The starting design is a 124-residue nanobody that sits against the strands of large ribosomal subunit protein bL21.

Target sequence: MYALVEIKGKQYKAEKGALLTVDRLDTPEGQELEFDSVLLTSDGEKVSVGTPYVDGVKVKVSVEGEEKGDKVTIFKFKKRKAYRKRQGHRQKYSSIRVTDIIGA

Starting nanobody: QVQLVETGGGLVQPGGSLRLSCTASGFTSSNYYDNWVRQAPGKGLEWLSLITDDGTIISYADSVKGRFTISRDNAKNTLYLQMNSLQPDDTAVYFCARYDISSDSPSGQVELHWGQGTQVTVSS

Predicted structure:
Amino acid sequence: MYALVEIKGKQYKAEKGALLTVDRLDTPEGQELEFDSVLLTSDGEKVSVGTPYVDGVKVKVSVEGEEKGDKVTIFKFKKRKAYRKRQGHRQKYSSIRVTDIIGA
Amino acid sequence: QVQLVETGGGLVQPGGSLRLSCTASGFTSSNYYDNWVRQAPGKGLEWLSLITDDGTIISYADSVKGRFTISRDNAKNTLYLQMNSLQPDDTAVYFCARYDISSDSPSGQVELHWGQGTQVTVSS
Repeated sequence: MYALVEIKGKQYKAEKGALLTVDRLDTPEGQELEFDSVLLTSDGEKVSVGTPYVDGVKVKVSVEGEEKGDKVTIFKFKKRKAYRKRQGHRQKYSSIRVTDIIGA
Repeated sequence: QVQLVETGGGLVQPGGSLRLSCTASGFTSSNYYDNWVRQAPGKGLEWLSLITDDGTIISYADSVKGRFTISRDNAKNTLYLQMNSLQPDDTAVYFCARYDISSDSPSGQVELHWGQGTQVTVSS
């Protein structure tokens, strides 16, 4: 059993016990969230597809932590003078654990 | 750059048949679901059929079961929808859509891609 869930404009494969890395959520570590933005569910025999979302299905997750992605170096070279280093833009993410898929 | 392109739409009489094609390009995915979805005038999206990349799971909405057949030709990167016994209420824009569920995504992220749609009109 798994669901495809939309979180902050991106889509994820959610199955019980899966660890997802999503754009940073404001929810503190140890707290739970529910997402009802479920695009599709599959039990291995039947697939239910939403238009856009499958009614009555929710994905429960637990926030396990925050991660930082690799630094992106955009303006690494400034040949004429030293600037305060503002390179290394770092995308922040939340690690969330799928704890249950309800209504599927 | 990934792309899905539908072709094969047109005007057909009630009881007639059409075959839609959806050609995929630029994808590097190894695991995905391909879908047909339609939108009738003034209505929401209606999912019609799904096939896995290896063809082992095929599913149909009740509204089209027995009349529509989904298939694929992986050598041509092409998804098909054979539509038989068409009726006026099958009139819609038909889209193909791909859920890319490759297991090599470290974030668990999947991608959803849509084609531009092709018009099917069933009218006498």

Residues are numbered sequentially along each chain, not by an antibody scheme. In the binder's CDR3 loop, Ser107, Gly108 and Val110 form backbone hydrogen bonds with target Thr21, Lys13 and Gln11, respectively, while binder Tyr99 and Ile101 cover target Leu4. In CDR1, Tyr33 meets target Tyr2 and Leu40, and binder Trp47 and Leu50 rest on target Val49 and Val47.

Each variant is compared with its parent, the best design so far. All structures and outcomes are computed, and none has been confirmed by experiment.

Does changing tyrosine 99 to arginine and leucine 112 to methionine hurt binding? Yes, predicted binding weakens. Binder Tyr99 lies against target Leu4 and Leu40, while binder Leu112 only grazes target Gln11. The variant cannot be placed reliably, perhaps because a charge suits those leucines poorly.

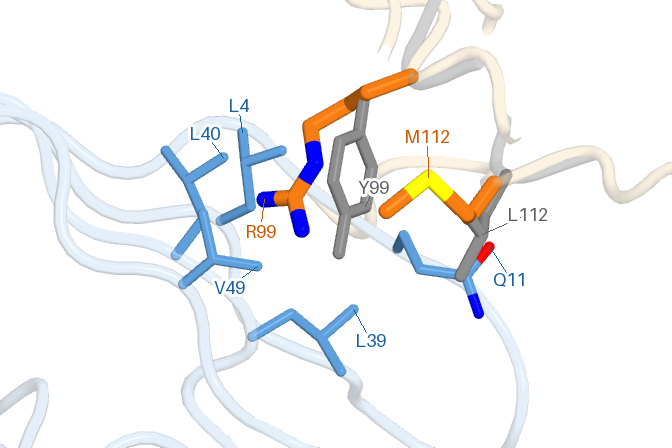
Tyrosine 99 to arginine and leucine 112 to methionine on the parent's pose near target Leu4, Gln11 and Leu40, with old side chains gray, new ones orange and target residues blue. In every panel, a dashed line is a polar contact in that particular model; the discussion ignores those that don't recur across predictions.

Would a variant changing isoleucine 101 to valine and valine 110 to methionine be preferred? No, the parent is predicted to bind far better. Both original side chains touch target Leu4, and the variant has no dependable pose. Shortening one and lengthening the other may spoil their fit.

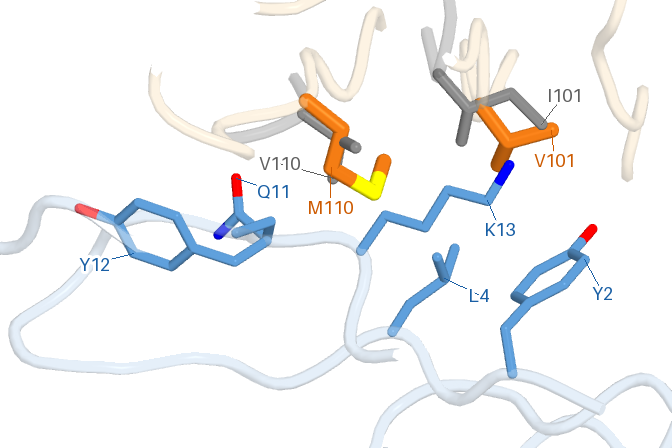
Isoleucine 101 to valine and valine 110 to methionine near target Leu4, Gln11 and Tyr12.

How does changing tyrosine 33 to leucine and aspartate 53 to glutamate affect the bound state? It is greatly stabilised in the prediction, and this variant becomes the parent. Binder Leu33 gives up a hydrogen bond to target Tyr2 but stays against target Leu40, while position 53 has no lasting contact either way. Binder Ile57 gains target Gly44, Glu45 and Lys46, although CDR3 loses some packing. The smaller leucine may let the binder settle differently.

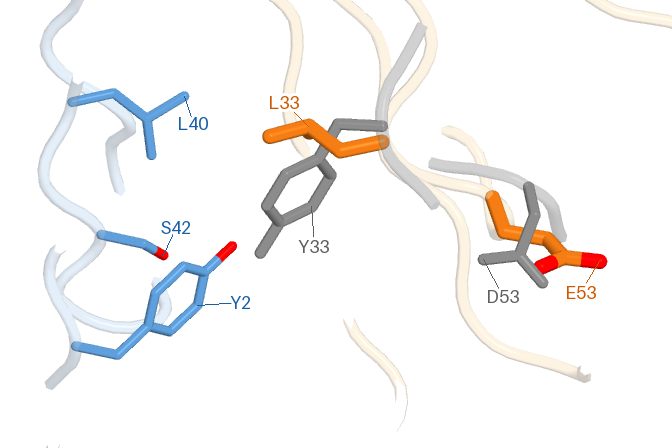
Tyrosine 33 to leucine and aspartate 53 to glutamate near target Tyr2, Leu40 and Ser42.

Does binding suffer on changing serine 59 to valine, serine 103 to tyrosine and valine 110 to leucine? Yes, it is predicted to weaken. Binder Val59 packs against target Val47 and Val49, and binder Leu110 reaches target Leu4, but position 103 loses its hydrogen bond to target Lys13. That polar loss may outweigh the added packing.

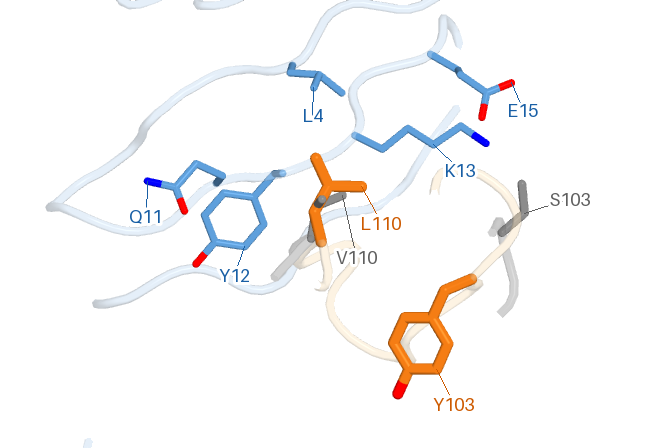
Valine 110 to leucine and serine 103 to tyrosine near target Leu4, Lys13 and Glu15.

Would changing serine 107 to leucine and valine 110 to tryptophan improve on the parent? No, expected binding is much poorer. Both positions pair with the target backbone in the parent, at Thr21 and Gln11. Bulky replacements may obstruct that pairing, though the variant's pose is too uncertain to tell.

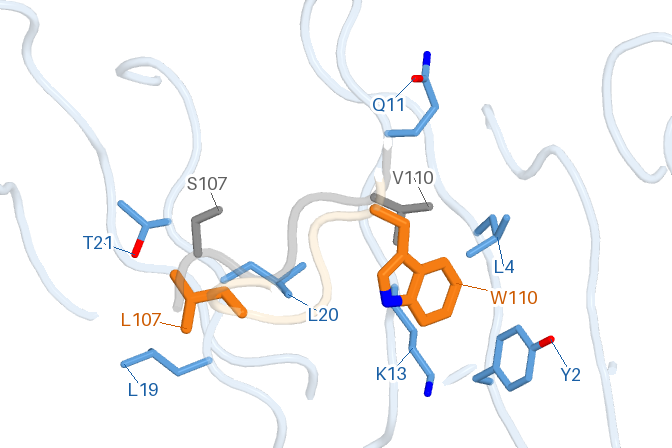
Serine 107 to leucine and valine 110 to tryptophan on the parent's pose near target Gln11, Lys13 and Thr21.

What happens to the bound state on changing tyrosine 99 to methionine and isoleucine 101 to threonine? The modelled complex is strongly destabilised. Binder Met99 keeps target Leu4 and adds Leu40, and position 101 retains its backbone hydrogen bond to target Lys13. These contacts do not explain the loss.

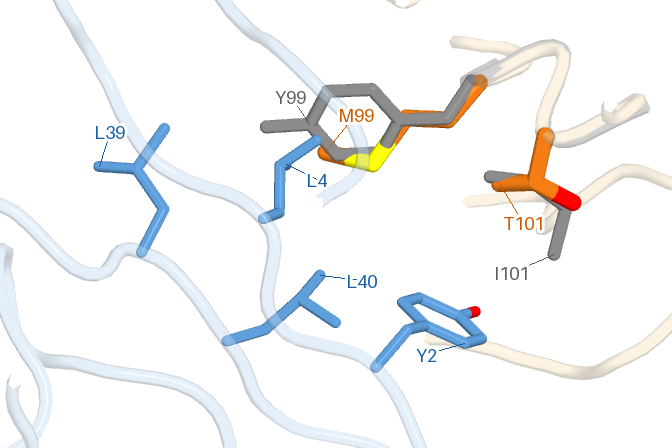
Tyrosine 99 to methionine and isoleucine 101 to threonine near target Tyr2, Leu4 and Leu40.

Does changing tyrosine 99 to tryptophan and isoleucine 101 to leucine hurt binding? No, it is predicted to help, and both changes carry forward. Binder Trp99 extends beyond target Leu4 to Gln11 and Leu39, while binder Leu101 lies against target Tyr2 and Leu4. Fuller coverage of this largely nonpolar patch plausibly offsets the lost hydrogen bond between binder Ser103 and target Lys13.

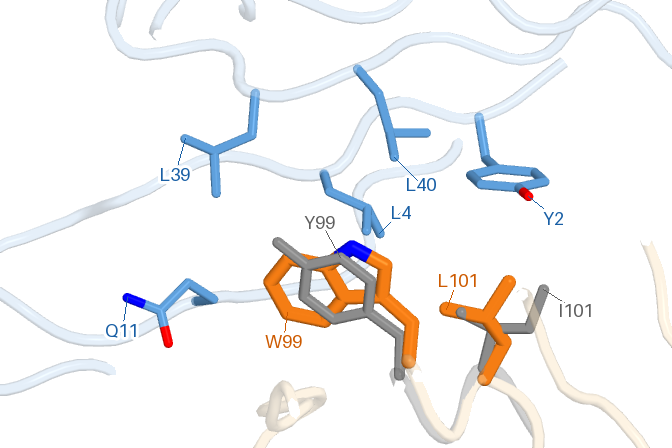
Tyrosine 99 to tryptophan and isoleucine 101 to leucine near target Tyr2, Leu4, Gln11 and Leu39.

Would a variant changing isoleucine 58 to threonine and tryptophan 99 to tyrosine be preferred? No, the parent has better computed binding. Binder position 58 makes no stable contact in either design, whereas the smaller ring at 99 loses target Gln11 and Leu39, the likelier cause.

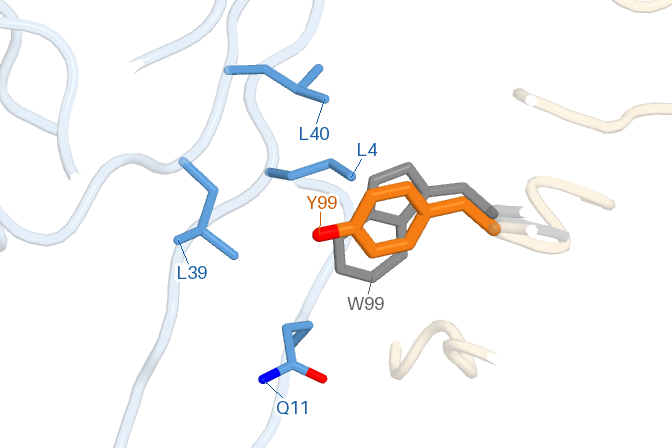
Tryptophan 99 to tyrosine near target Leu4, Gln11 and Leu39.

How does the complex respond to changing leucine 33 to valine, tryptophan 99 to tyrosine and serine 107 to glycine? Its predicted stability drops sharply. Binder Val33 falls short of target Leu40, and binder Tyr99 trades target Gln11 and Leu39 for Leu40. Binder Gly107 keeps the backbone bond to target Thr21 but loses the packing. Each reduction in size may contribute.

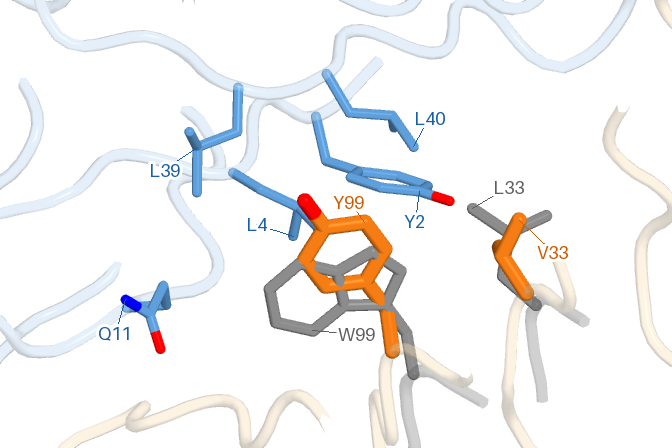
Tryptophan 99 to tyrosine and leucine 33 to valine near target Tyr2, Leu39 and Leu40.

Is binding harmed by changing serine 59 to aspartate and tryptophan 99 to isoleucine? Yes, the predicted loss is large. Binder Ile99 retains only target Leu4, and binder Leu33 and Ile57 also lose contacts. Binder Asp59, like the serine, just brushes target Val47, where a charge may be unwelcome.

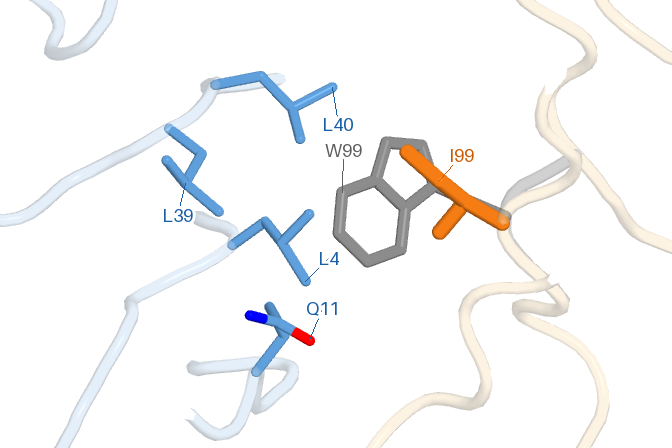
Tryptophan 99 to isoleucine near target Leu4, Gln11 and Leu39.

Would changing isoleucine 57 to tyrosine, glycine 108 to lysine and glutamine 109 to isoleucine engage the target better? No, modelled binding is far worse. In the parent, Ile57 spans target Gly44 to Val47, Gly108 pairs with target Lys13, and Gln109 rests on target Lys10 and Tyr12. Without a trustworthy pose for the variant, the cause stays unclear.

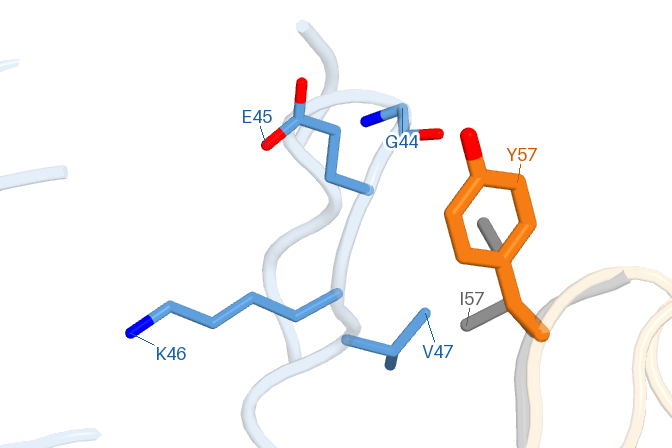
Isoleucine 57 to tyrosine on the parent's pose beside target Gly44 to Val47.

What does changing isoleucine 57 to lysine and serine 107 to glutamine do to the bound state? It is predicted to be much less stable, and no reliable pose emerges. Binder Ile57 touches target Lys46, which might repel a lysine, and glutamine might crowd the spot where binder Ser107 meets target Thr21.

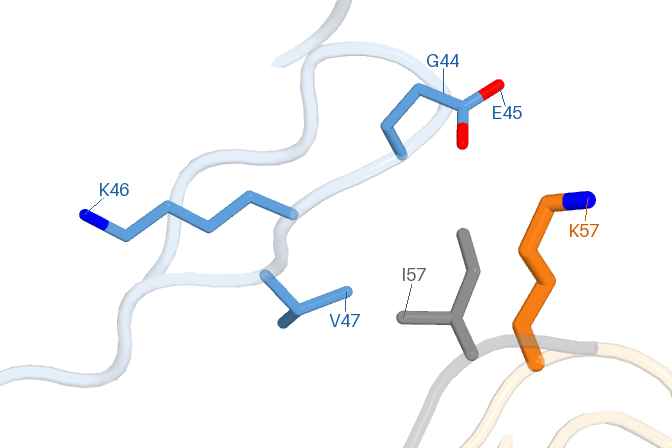
Isoleucine 57 to lysine beside target Gly44 to Val47.

Does changing asparagine 31 to tyrosine and tryptophan 99 to asparagine hurt binding? Yes, computed binding falls steeply, and the binder's placement becomes uncertain. Binder Asn31 only skims target Lys13, so removing the large ring from target Leu4, Gln11 and Leu39 seems the likelier problem.

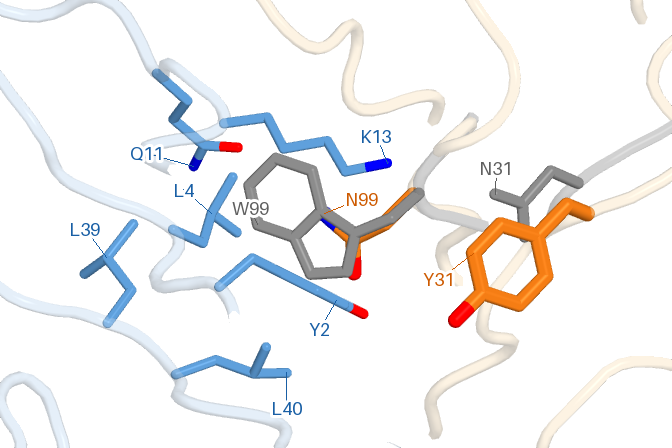
Tryptophan 99 to asparagine and asparagine 31 to tyrosine near target Leu4, Lys13 and Leu39.

Would a variant changing threonine 52 to asparagine, serine 103 to aspartate and serine 107 to threonine be preferred? Yes, it is predicted to bind better and becomes the parent. Binder position 103, previously unengaged, forms a salt bridge with target Lys13, despite the like charge of target Glu15 nearby. Binder Thr107 preserves the contacts with target Thr21, and position 52 still has no steady partner. The charge pair is the most plausible source of the gain.

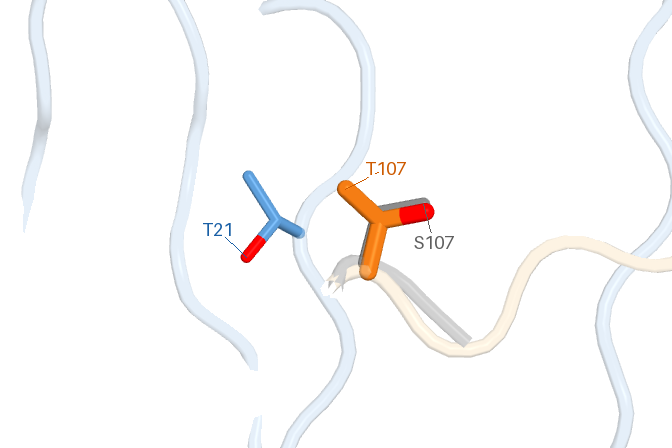
Serine 107 to threonine beside target Thr21.

How does changing isoleucine 57 to tyrosine and tryptophan 99 to isoleucine affect the complex? The prediction is a large destabilisation. Binder Tyr57 gains target Lys46 and a hydrogen bond to the target's Val47 backbone, but leaves Gly44 and Glu45. Binder Ile99 again misses target Gln11 and Leu39. Either change could be responsible.

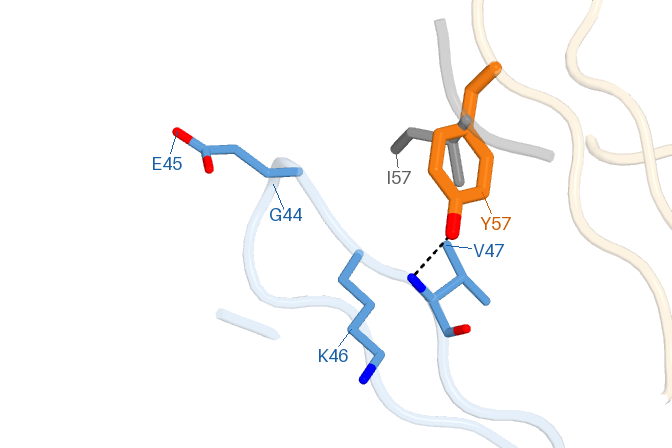
Isoleucine 57 to tyrosine near target Gly44, Glu45, Lys46 and Val47.

Does changing threonine 28 to serine and leucine 33 to tyrosine weaken binding? Yes, predicted binding is far weaker. Binder position 28 has no persistent contact either way. Binder Tyr33 regains its hydrogen bond to target Tyr2 but leaves target Leu40, and binder Trp99 loses target Gln11. This suggests that fit at position 33 matters more than the hydrogen bond.

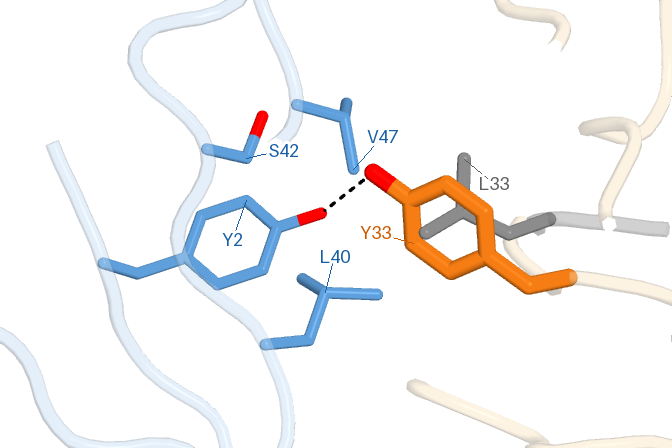
Leucine 33 to tyrosine near target Tyr2, Leu40, Ser42 and Val47.

The best design overall carries Leu33, Asn52, Glu53, Trp99, Leu101, Asp103 and Thr107. It has a confidently modelled interface and is predicted to bind far better than the start.

Final nanobody: QVQLVETGGGLVQPGGSLRLSCTASGFTSSNYLDNWVRQAPGKGLEWLSLINEDGTIISYADSVKGRFTISRDNAKNTLYLQMNSLQPDDTAVYFCARWDLSDDSPTGQVELHWGQGTQVTVSS

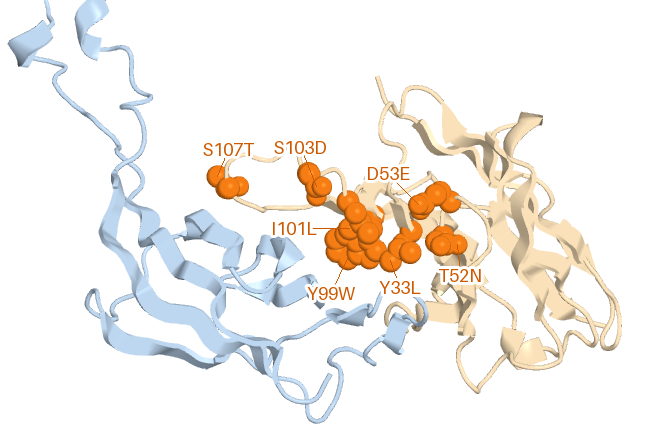
The final complex, with the target pale blue, the binder pale orange and side chains that differ from the start as orange spheres.

Because changes always come in groups, the preferences at single positions are inferences. The predictions favor broad nonpolar coverage around target Leu4, with tryptophan at binder position 99 and leucine at 101. They also favor a medium-sized aliphatic residue, leucine, at 33 against target Leu40, isoleucine at 57 beside the target's Gly44 loop, and aspartate at 103 facing target Lys13. Binder Trp47 and Leu50 remain on target Val49 and Val47.

Backbone pairing fares best with compact binder residues: serine or threonine at 107, glycine at 108 and valine at 110. The predictions argue against added bulk at those positions, smaller or charged replacements for Trp99, tyrosine or valine at 33, and tyrosine or lysine at 57.